# Fitting a nanobody to the helices of a transcriptional regulator

A tyrosine flanked by acidic side chains sits on a helical face of the target, a transcriptional regulator from Bacillaceae. The sequence shown may be just one domain of that protein.

Target: MIAKVNYGLSKPTFKHIEAEIYKYKNTVEEIKKLRYNIIQSTPDENVGGGRSGIISNPTEMLATRLDTHKQLEYLEDIVYAIETVYNISPLHFRKLIKLRYWEHPDLNWDDLALEMHCSKKTAQRWRDKIVYNIAEHLGWR

Starting nanobody: QVQLQESGGGLVQPGGSLRLSCAASGTTLSKSHFGWYRQAPGKERELVASIKRDGKTAYAESVEGRFTISRDNVKNTLYLQMNSLKPEDTAMYYCRDLVDFSWGQGTQVTVSS

A model of the two together, with the target as the first chain:
């Protein structure tokens, strides 16, 4: 029997989603970086002038662009799920996401629950629902 | 370069309807995730509706059942059909790629008698 956590998510999936919430701002910056790199490589077909004897490999360039596009899609799906759940959630879910994952990740559950004006058990139930909602938007189990 | 241009806002009475449009260039709507945001004076921007690459949609509770997000992949245009409008829907409405943080001018929706 494989242990399941709340809402039927596996423990690895639950922890993976939490890690992505923690990294949300870093993921947004990575997307911007990847998009910028695609733009820089696409418009610069004007590599005329002096070649120093280096010949670009079109097959390697195509494979690199395909890998970058797949990585970009993966990251965009994650940001989509977090952005959507955050913005359509009630205010207390938004506050919990900010406190737990973005602004004060060093707070323990007791201190976070005090800040949320609820019990620790209630705050943890709200966290579990948030994680489940994100998993639902990703299609992860 | 991705460019999104909102239109279709205006003044409408409570209970009325509007359809907002967002013309996209430099991107293909079916290849990415898009959404409509709104911002009322003195409030934070909020996502009111989103559409996934695969066409699945999501709505804020305050608009669910009244607003419908859709896209026309031939025209590369995103829509927000807003029905049963209320004064609290008054806001500047923006469309965007969900990870693009630059905001255009938006389109104003005003709901008043």

That tyrosine, target Y80, initially lies against nanobody H33, K52 and L98. Numbering runs sequentially along each chain, not by an antibody scheme. Each design mutates the nanobody that is the running best and is compared with it. All structures and changes in binding here are predictions, not measurements.

## Design 1

Q: A58 in CDR2 only grazes target T84, I88 and H137. What does A58H do?

A: It is predicted to be neutral, so the starting nanobody remains the running best. The histidine hydrogen-bonds to target Y80 and H137, and nanobody R53 gains a hydrogen bond to the backbone of target E73. These bonds may only repay the cost of stripping water from polar groups.

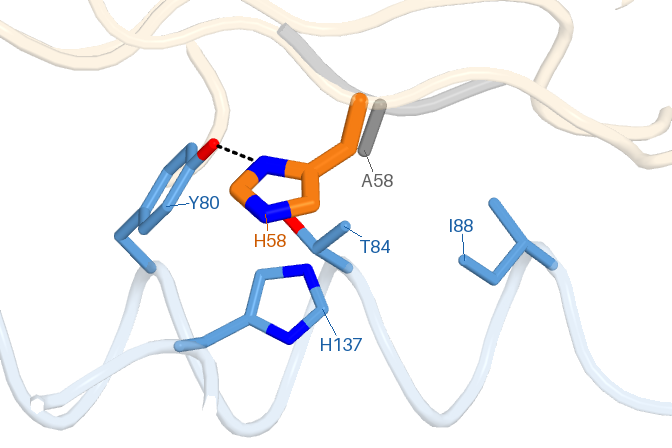
A58H near target Y80, T84, I88 and H137, with the old side chain gray, the new one orange and target residues blue. Throughout, dashed lines are the polar contacts of just the one model drawn; a bond that most other predictions lack is treated as absent in the text.

## Design 2

Q: S50 in CDR2 lightly contacts target Y80 and T84. How does S50I fare?

A: The design is predicted to bind worse and is dropped. It cannot be placed reliably on the target, perhaps because a branched, nonpolar side chain crowds this spot.

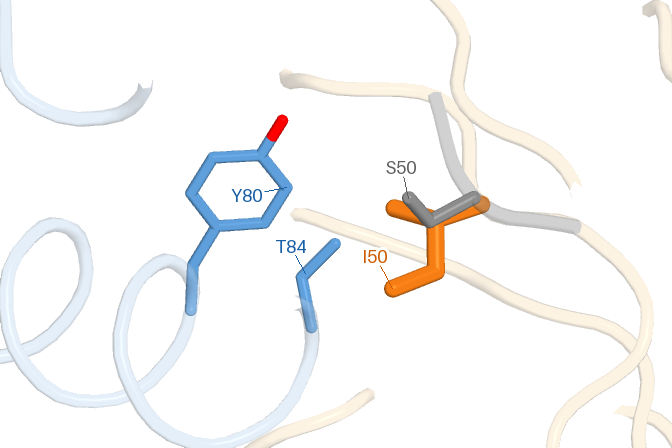
S50I beside target Y80 and T84.

## Design 3

Q: Nanobody R53, R96 and D97 form salt bridges with target D77, E83 and R35, respectively. What follows from R53I, R96P and D97E together?

A: The combination is disfavored by the calculation and set aside. Its binding geometry is uncertain. Removing arginines that face acidic residues is a plausible cause, though proline could also distort CDR3.

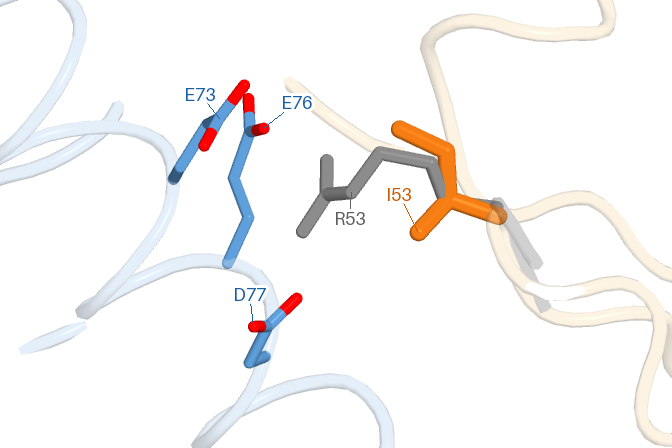
R53I laid onto the earlier design's pose, near target E73, E76 and D77.

## Design 4

Q: I51 in CDR2 has no consistent contact with the target. What is the effect of I51N?

A: The design is predicted to bind far better and becomes the running best. N51 merely brushes target Y80. Elsewhere, nanobody D100 gains a salt bridge with target R35 and nanobody F101 meets target I31, while nanobody H33 stops packing against target D77. The asparagine's own contact does not explain so large a gain; it may act by shifting how the loops sit.

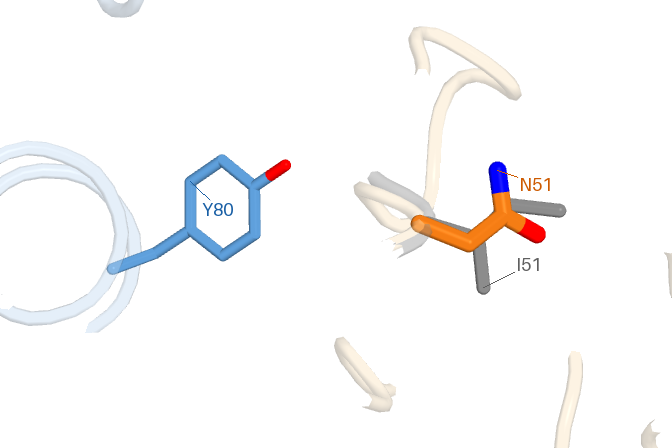
I51N near target Y80.

## Design 5

Q: In the running best, V99 in CDR3 rests against target E76. How does V99S compare?

A: It underperforms in silico, so valine stays. The serine hydrogen-bonds to target E76 and, through its backbone, to target R35. In this setting, those bonds may not make up for valine's lost nonpolar surface.

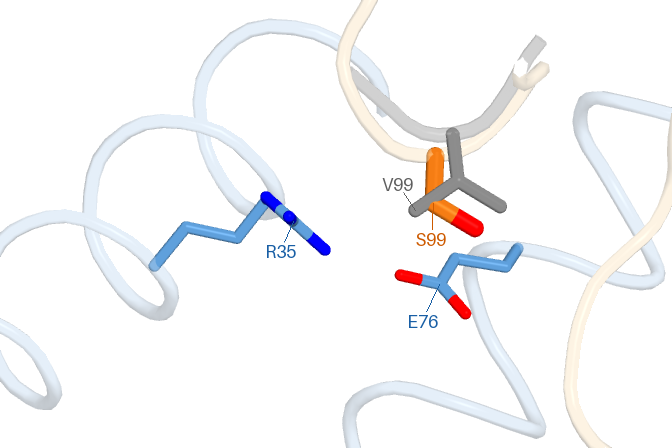
V99S with target R35 and E76.

## Design 6

Q: In CDR3, L98 lies against target Y80 and D100 forms a salt bridge with target R35. What do L98R and D100S do?

A: The pair is computed to be favorable, giving a new running best. R98 still packs against target Y80, hydrogen-bonds to its backbone and to target T84, and forms a salt bridge with target E83. S100 only skims target R35, and nanobody S50 loses a hydrogen bond to target T84. The arginine's contacts may outweigh these losses, but neither mutation is tested alone.

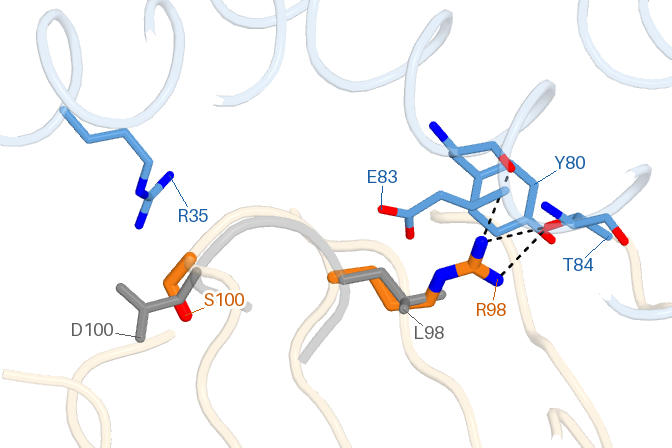
L98R and D100S among target R35, Y80, E83 and T84.

## Design 7

Q: H33 in CDR1 contacts target E76 and Y80 and hydrogen-bonds to target D77. Nanobody R98 engages target Y80, E83 and T84, while nanobody V99 meets target E76. What happens with H33N, R98M and V99S?

A: This design outperforms the running best in silico and replaces it. N33 keeps the contacts with target D77 and Y80, M98 lies along target Y80 and E83, and S99 hydrogen-bonds to target E76. Hydrogen bonds also form from nanobody Y37 to target E83 and N87, and from nanobody S50 to target T84.

The slimmer side chains may let these neighbors settle closer. Since V99S alone is disfavored in design 5, either its effect depends on context or the other mutations offset it.

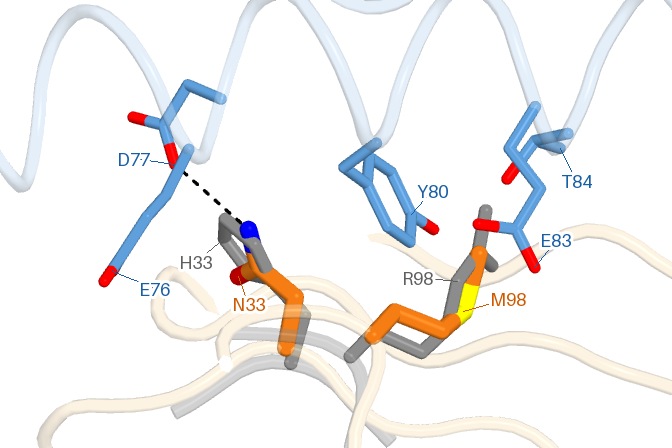
R98M and H33N with target E76, D77, Y80, E83 and T84.

## Design 8

Q: Nanobody S50 now sits against target Y80 and hydrogen-bonds to both it and target T84. What does S50G do?

A: It is predicted to be deleterious and is not kept. Glycine scarcely reaches target Y80, and nanobody Y37 loses its bond to target N87. Together with S50I, this suggests that the position suits a small side chain bearing a hydroxyl.

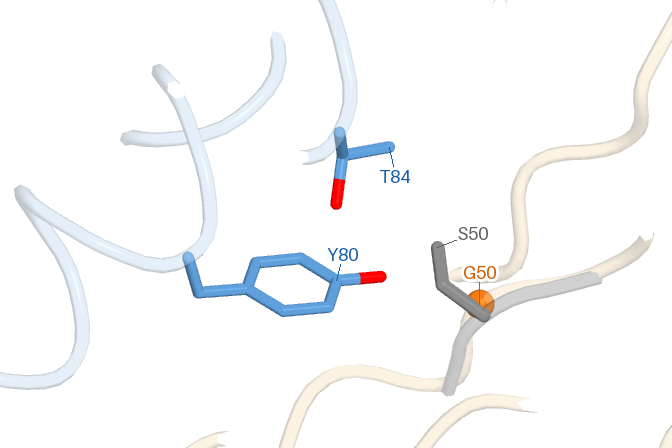
S50G beside target Y80 and T84.

## Design 9

Q: In CDR1, S32 makes no lasting target contact and F34 grazes target Y80. How do S32T and F34L fare?

A: The design is predicted to bind about as well, leaving the running best unchanged. T32 stays clear of the target and L34 remains marginal, which probably explains the small effect.

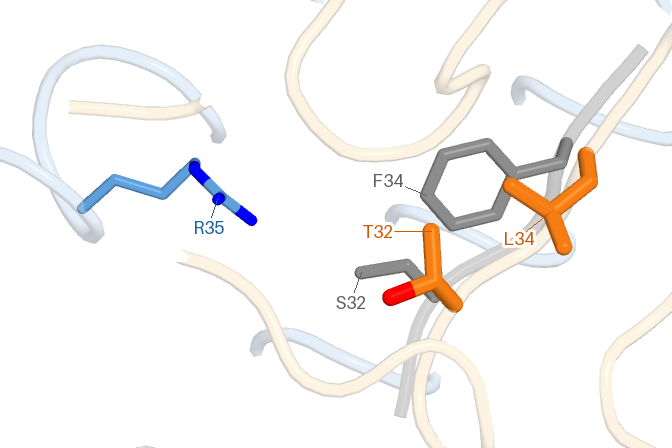
F34L and S32T, with target R35.

## Design 10

Q: Y59 in CDR2 just brushes target I88. What comes of Y59Q?

A: The mutation is computed to be neutral and is not carried forward. Glutamine makes the same faint contact, suggesting that the aromatic ring adds little to the interface.

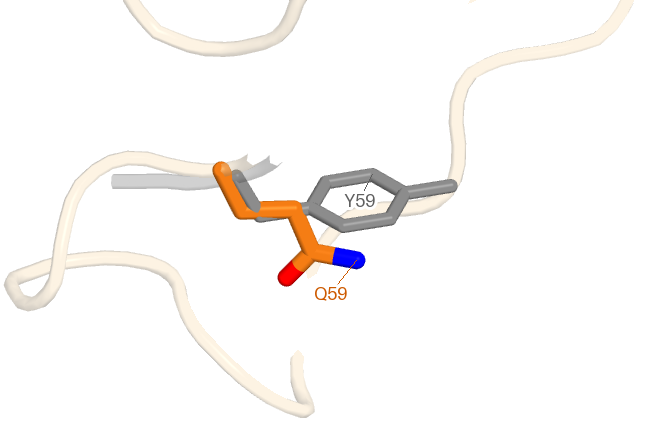
Y59Q, with no target residue close enough to be drawn.

## Design 11

Q: Nanobody S99 nestles against target E76 and hydrogen-bonds to it. How does S99K compare?

A: It is strongly disfavored by the calculation, so serine stays. Lysine forms a salt bridge with target E76 but also presses against the positively charged target R35, and nanobody Y37 loses its bond to target N87. Repulsion and crowding probably outweigh the new ion pair.

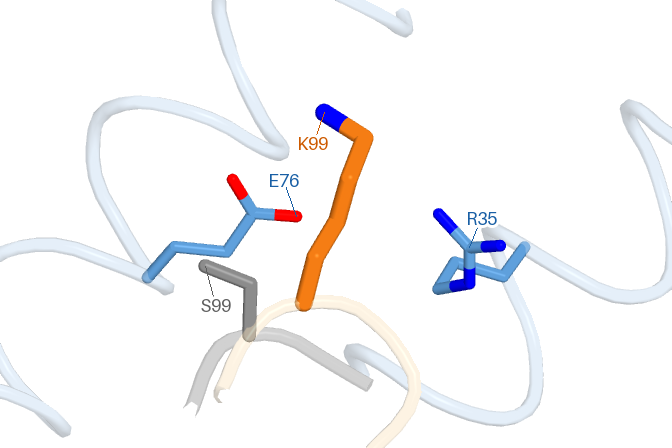
S99K with target R35 and E76.

## Design 12

Q: Nanobody N51 skims target Y80, nanobody M98 lies on target Y80 and E83, and nanobody S100 rests against target R35. What do N51W, M98W and S100E do?

A: The design is predicted to bind far worse and is discarded. W51 hardly contacts target Y80, W98 packs against that ring and hydrogen-bonds to target E83, and E100 forms a salt bridge with target R35. However, nanobody Y37, L47 and S50 lose contacts with target N87, I88 and T84, respectively. The added bulk may lever that patch apart.

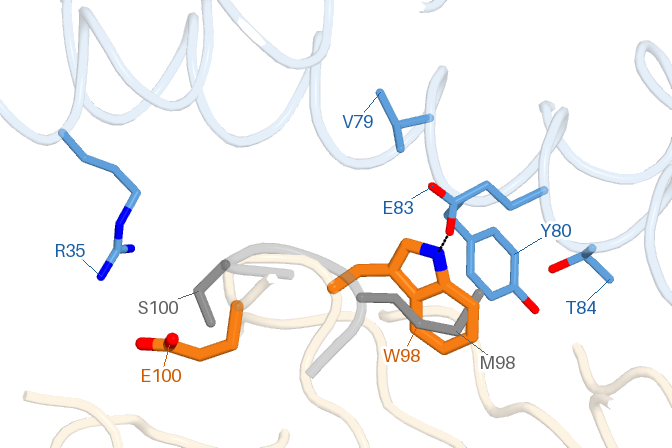
M98W and S100E among target R35, V79, Y80, E83 and T84.

## Design 13

Q: Nanobody F34 grazes target Y80, nanobody S99 bonds to target E76, and F101 in CDR3 covers target V28, I31, K32 and V79. What follows from F34W, S99G and F101I?

A: Together they are computed to be unfavorable, and none is kept. W34 has no stable target contact, G99 loses the bond to target E76, and I101 only just reaches target V28. Nanobody D97 gains a salt bridge with target R35, but other contacts slip. Lost nonpolar packing at position 101 is a likely contributor, though it is not isolated.

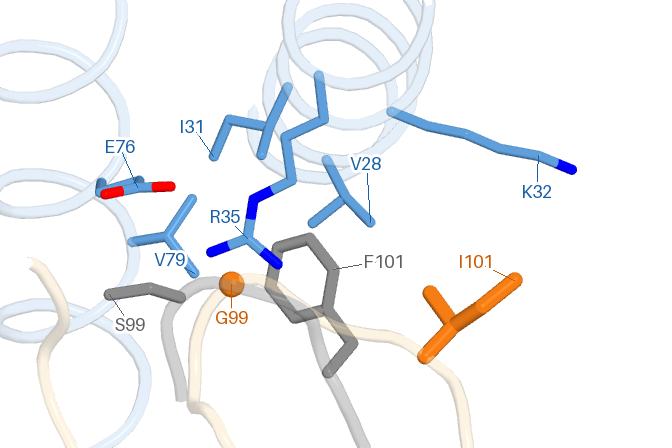
F101I and S99G near target V28, I31, K32, R35, E76 and V79.

## Design 14

Q: Nanobody R53 forms salt bridges with target E76 and D77 and hydrogen-bonds to the backbone of target E73. Nanobody S99 meets target E76, and nanobody F101 covers the patch around target I31. How do R53P, S99T and F101I fare?

A: The design underperforms in silico by a wide margin and is dropped. No dependable bound arrangement emerges. Losing both the arginine's charge and the aromatic ring could be responsible, but the effects cannot be separated.

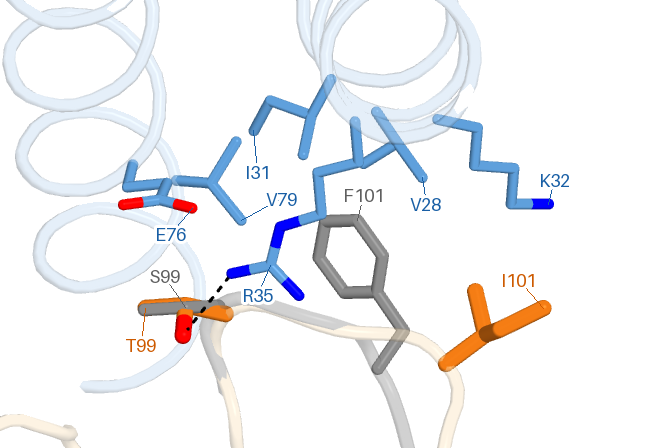
S99T and F101I near target V28, I31, K32, R35, E76 and V79.

## Design 15

Q: Nanobody R96 forms a salt bridge with target E83, and nanobody S99 hydrogen-bonds to target E76. What happens with R96G and S99D?

A: The pair is predicted to be highly deleterious, and the running best stands. The modelled complex is too uncertain to show contacts. Plausibly, glycine removes a useful ion pair while aspartate brings a like charge near target E76.

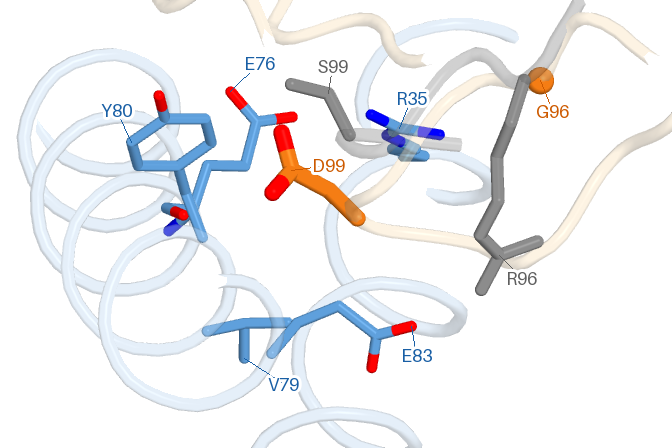
S99D and R96G with target R35, E76, V79, Y80 and E83.

## Design 16

Q: R53 in CDR2 reaches the acidic cluster of target E73, E76 and D77. What does R53N do?

A: The design is predicted to bind worse, so arginine stays. N53 makes no persistent target contact, and nanobody N33 and S99 lose their hydrogen bonds to target D77 and E76. Nanobody K52 pairs with target D77 but releases the backbone of target H137. Arginine's length and charge appear to support the surrounding network.

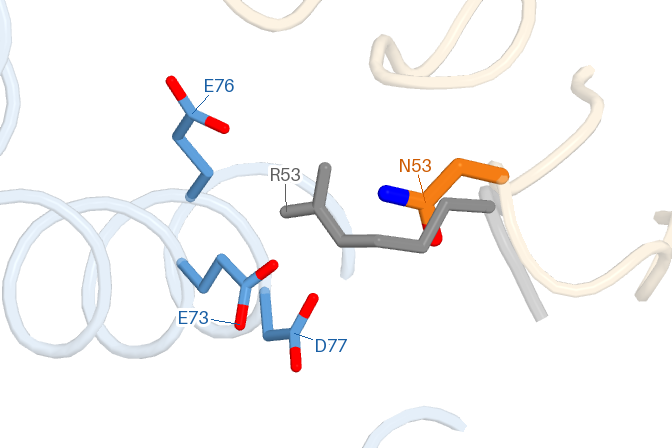
R53N near target E73, E76 and D77.

## Design 17

Q: N33 in CDR1 hydrogen-bonds to target D77 and leans on target Y80. What is the effect of N33V?

A: It is computed to be very unfavorable and is rejected. Its placement on the target is unresolved. Histidine and asparagine can both donate a hydrogen bond to target D77, whereas valine's side chain cannot, which may explain the result.

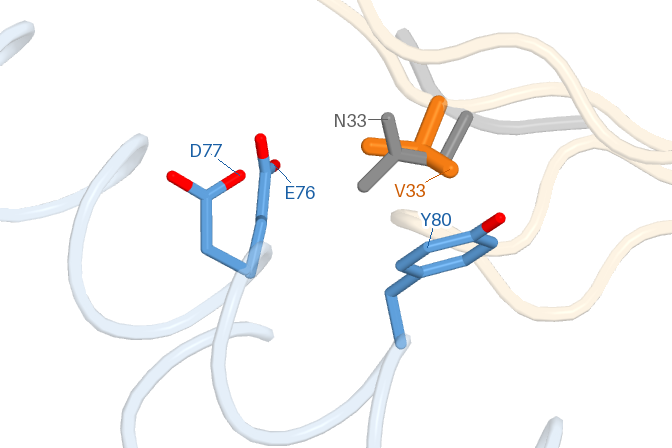
N33V beside target E76, D77 and Y80.

## What the predictions favor

The overall best is design 7, which is predicted to bind far better than the start and has a confidently modelled interface. It carries H33N, I51N, L98M, V99S and D100S.

Final nanobody: QVQLQESGGGLVQPGGSLRLSCAASGTTLSKSNFGWYRQAPGKERELVASNKRDGKTAYAESVEGRFTISRDNVKNTLYLQMNSLKPEDTAMYYCRDMSSFSWGQGTQVTVSS

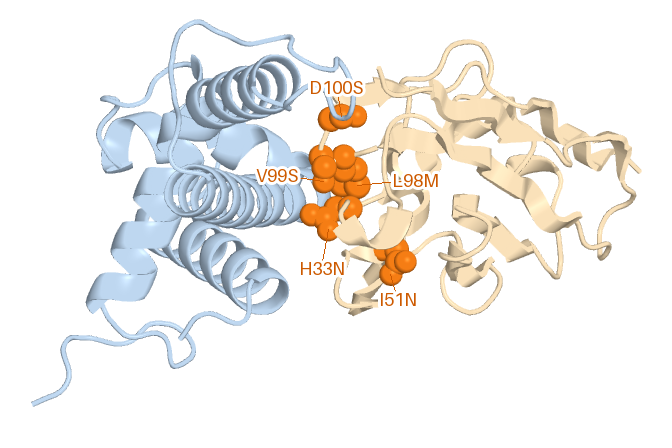
The final complex, with the target pale blue, the nanobody pale orange and the side chains that differ from the start as orange spheres.

Around target Y80, the predictions favor a hydrogen-bond donor at nanobody position 33, a small hydroxyl side chain at 50 and a flexible one such as methionine at 98. They also favor asparagine over isoleucine at 51, although it hardly meets the target.

The target's acidic residues are matched by nanobody R53 and R96, with the evidence most direct for R53. Nanobody F101 supplies an aromatic ring for the patch around target I31, while framework Y37 and L47 add hydrogen bonds and packing around target N87.

The calculations argue against removing those arginines, placing a charge at nanobody position 99 between target R35 and E76, or adding several bulky residues at once. A new salt bridge or hydrogen bond does not by itself improve predicted binding, so each should be weighed against what its neighbors lose.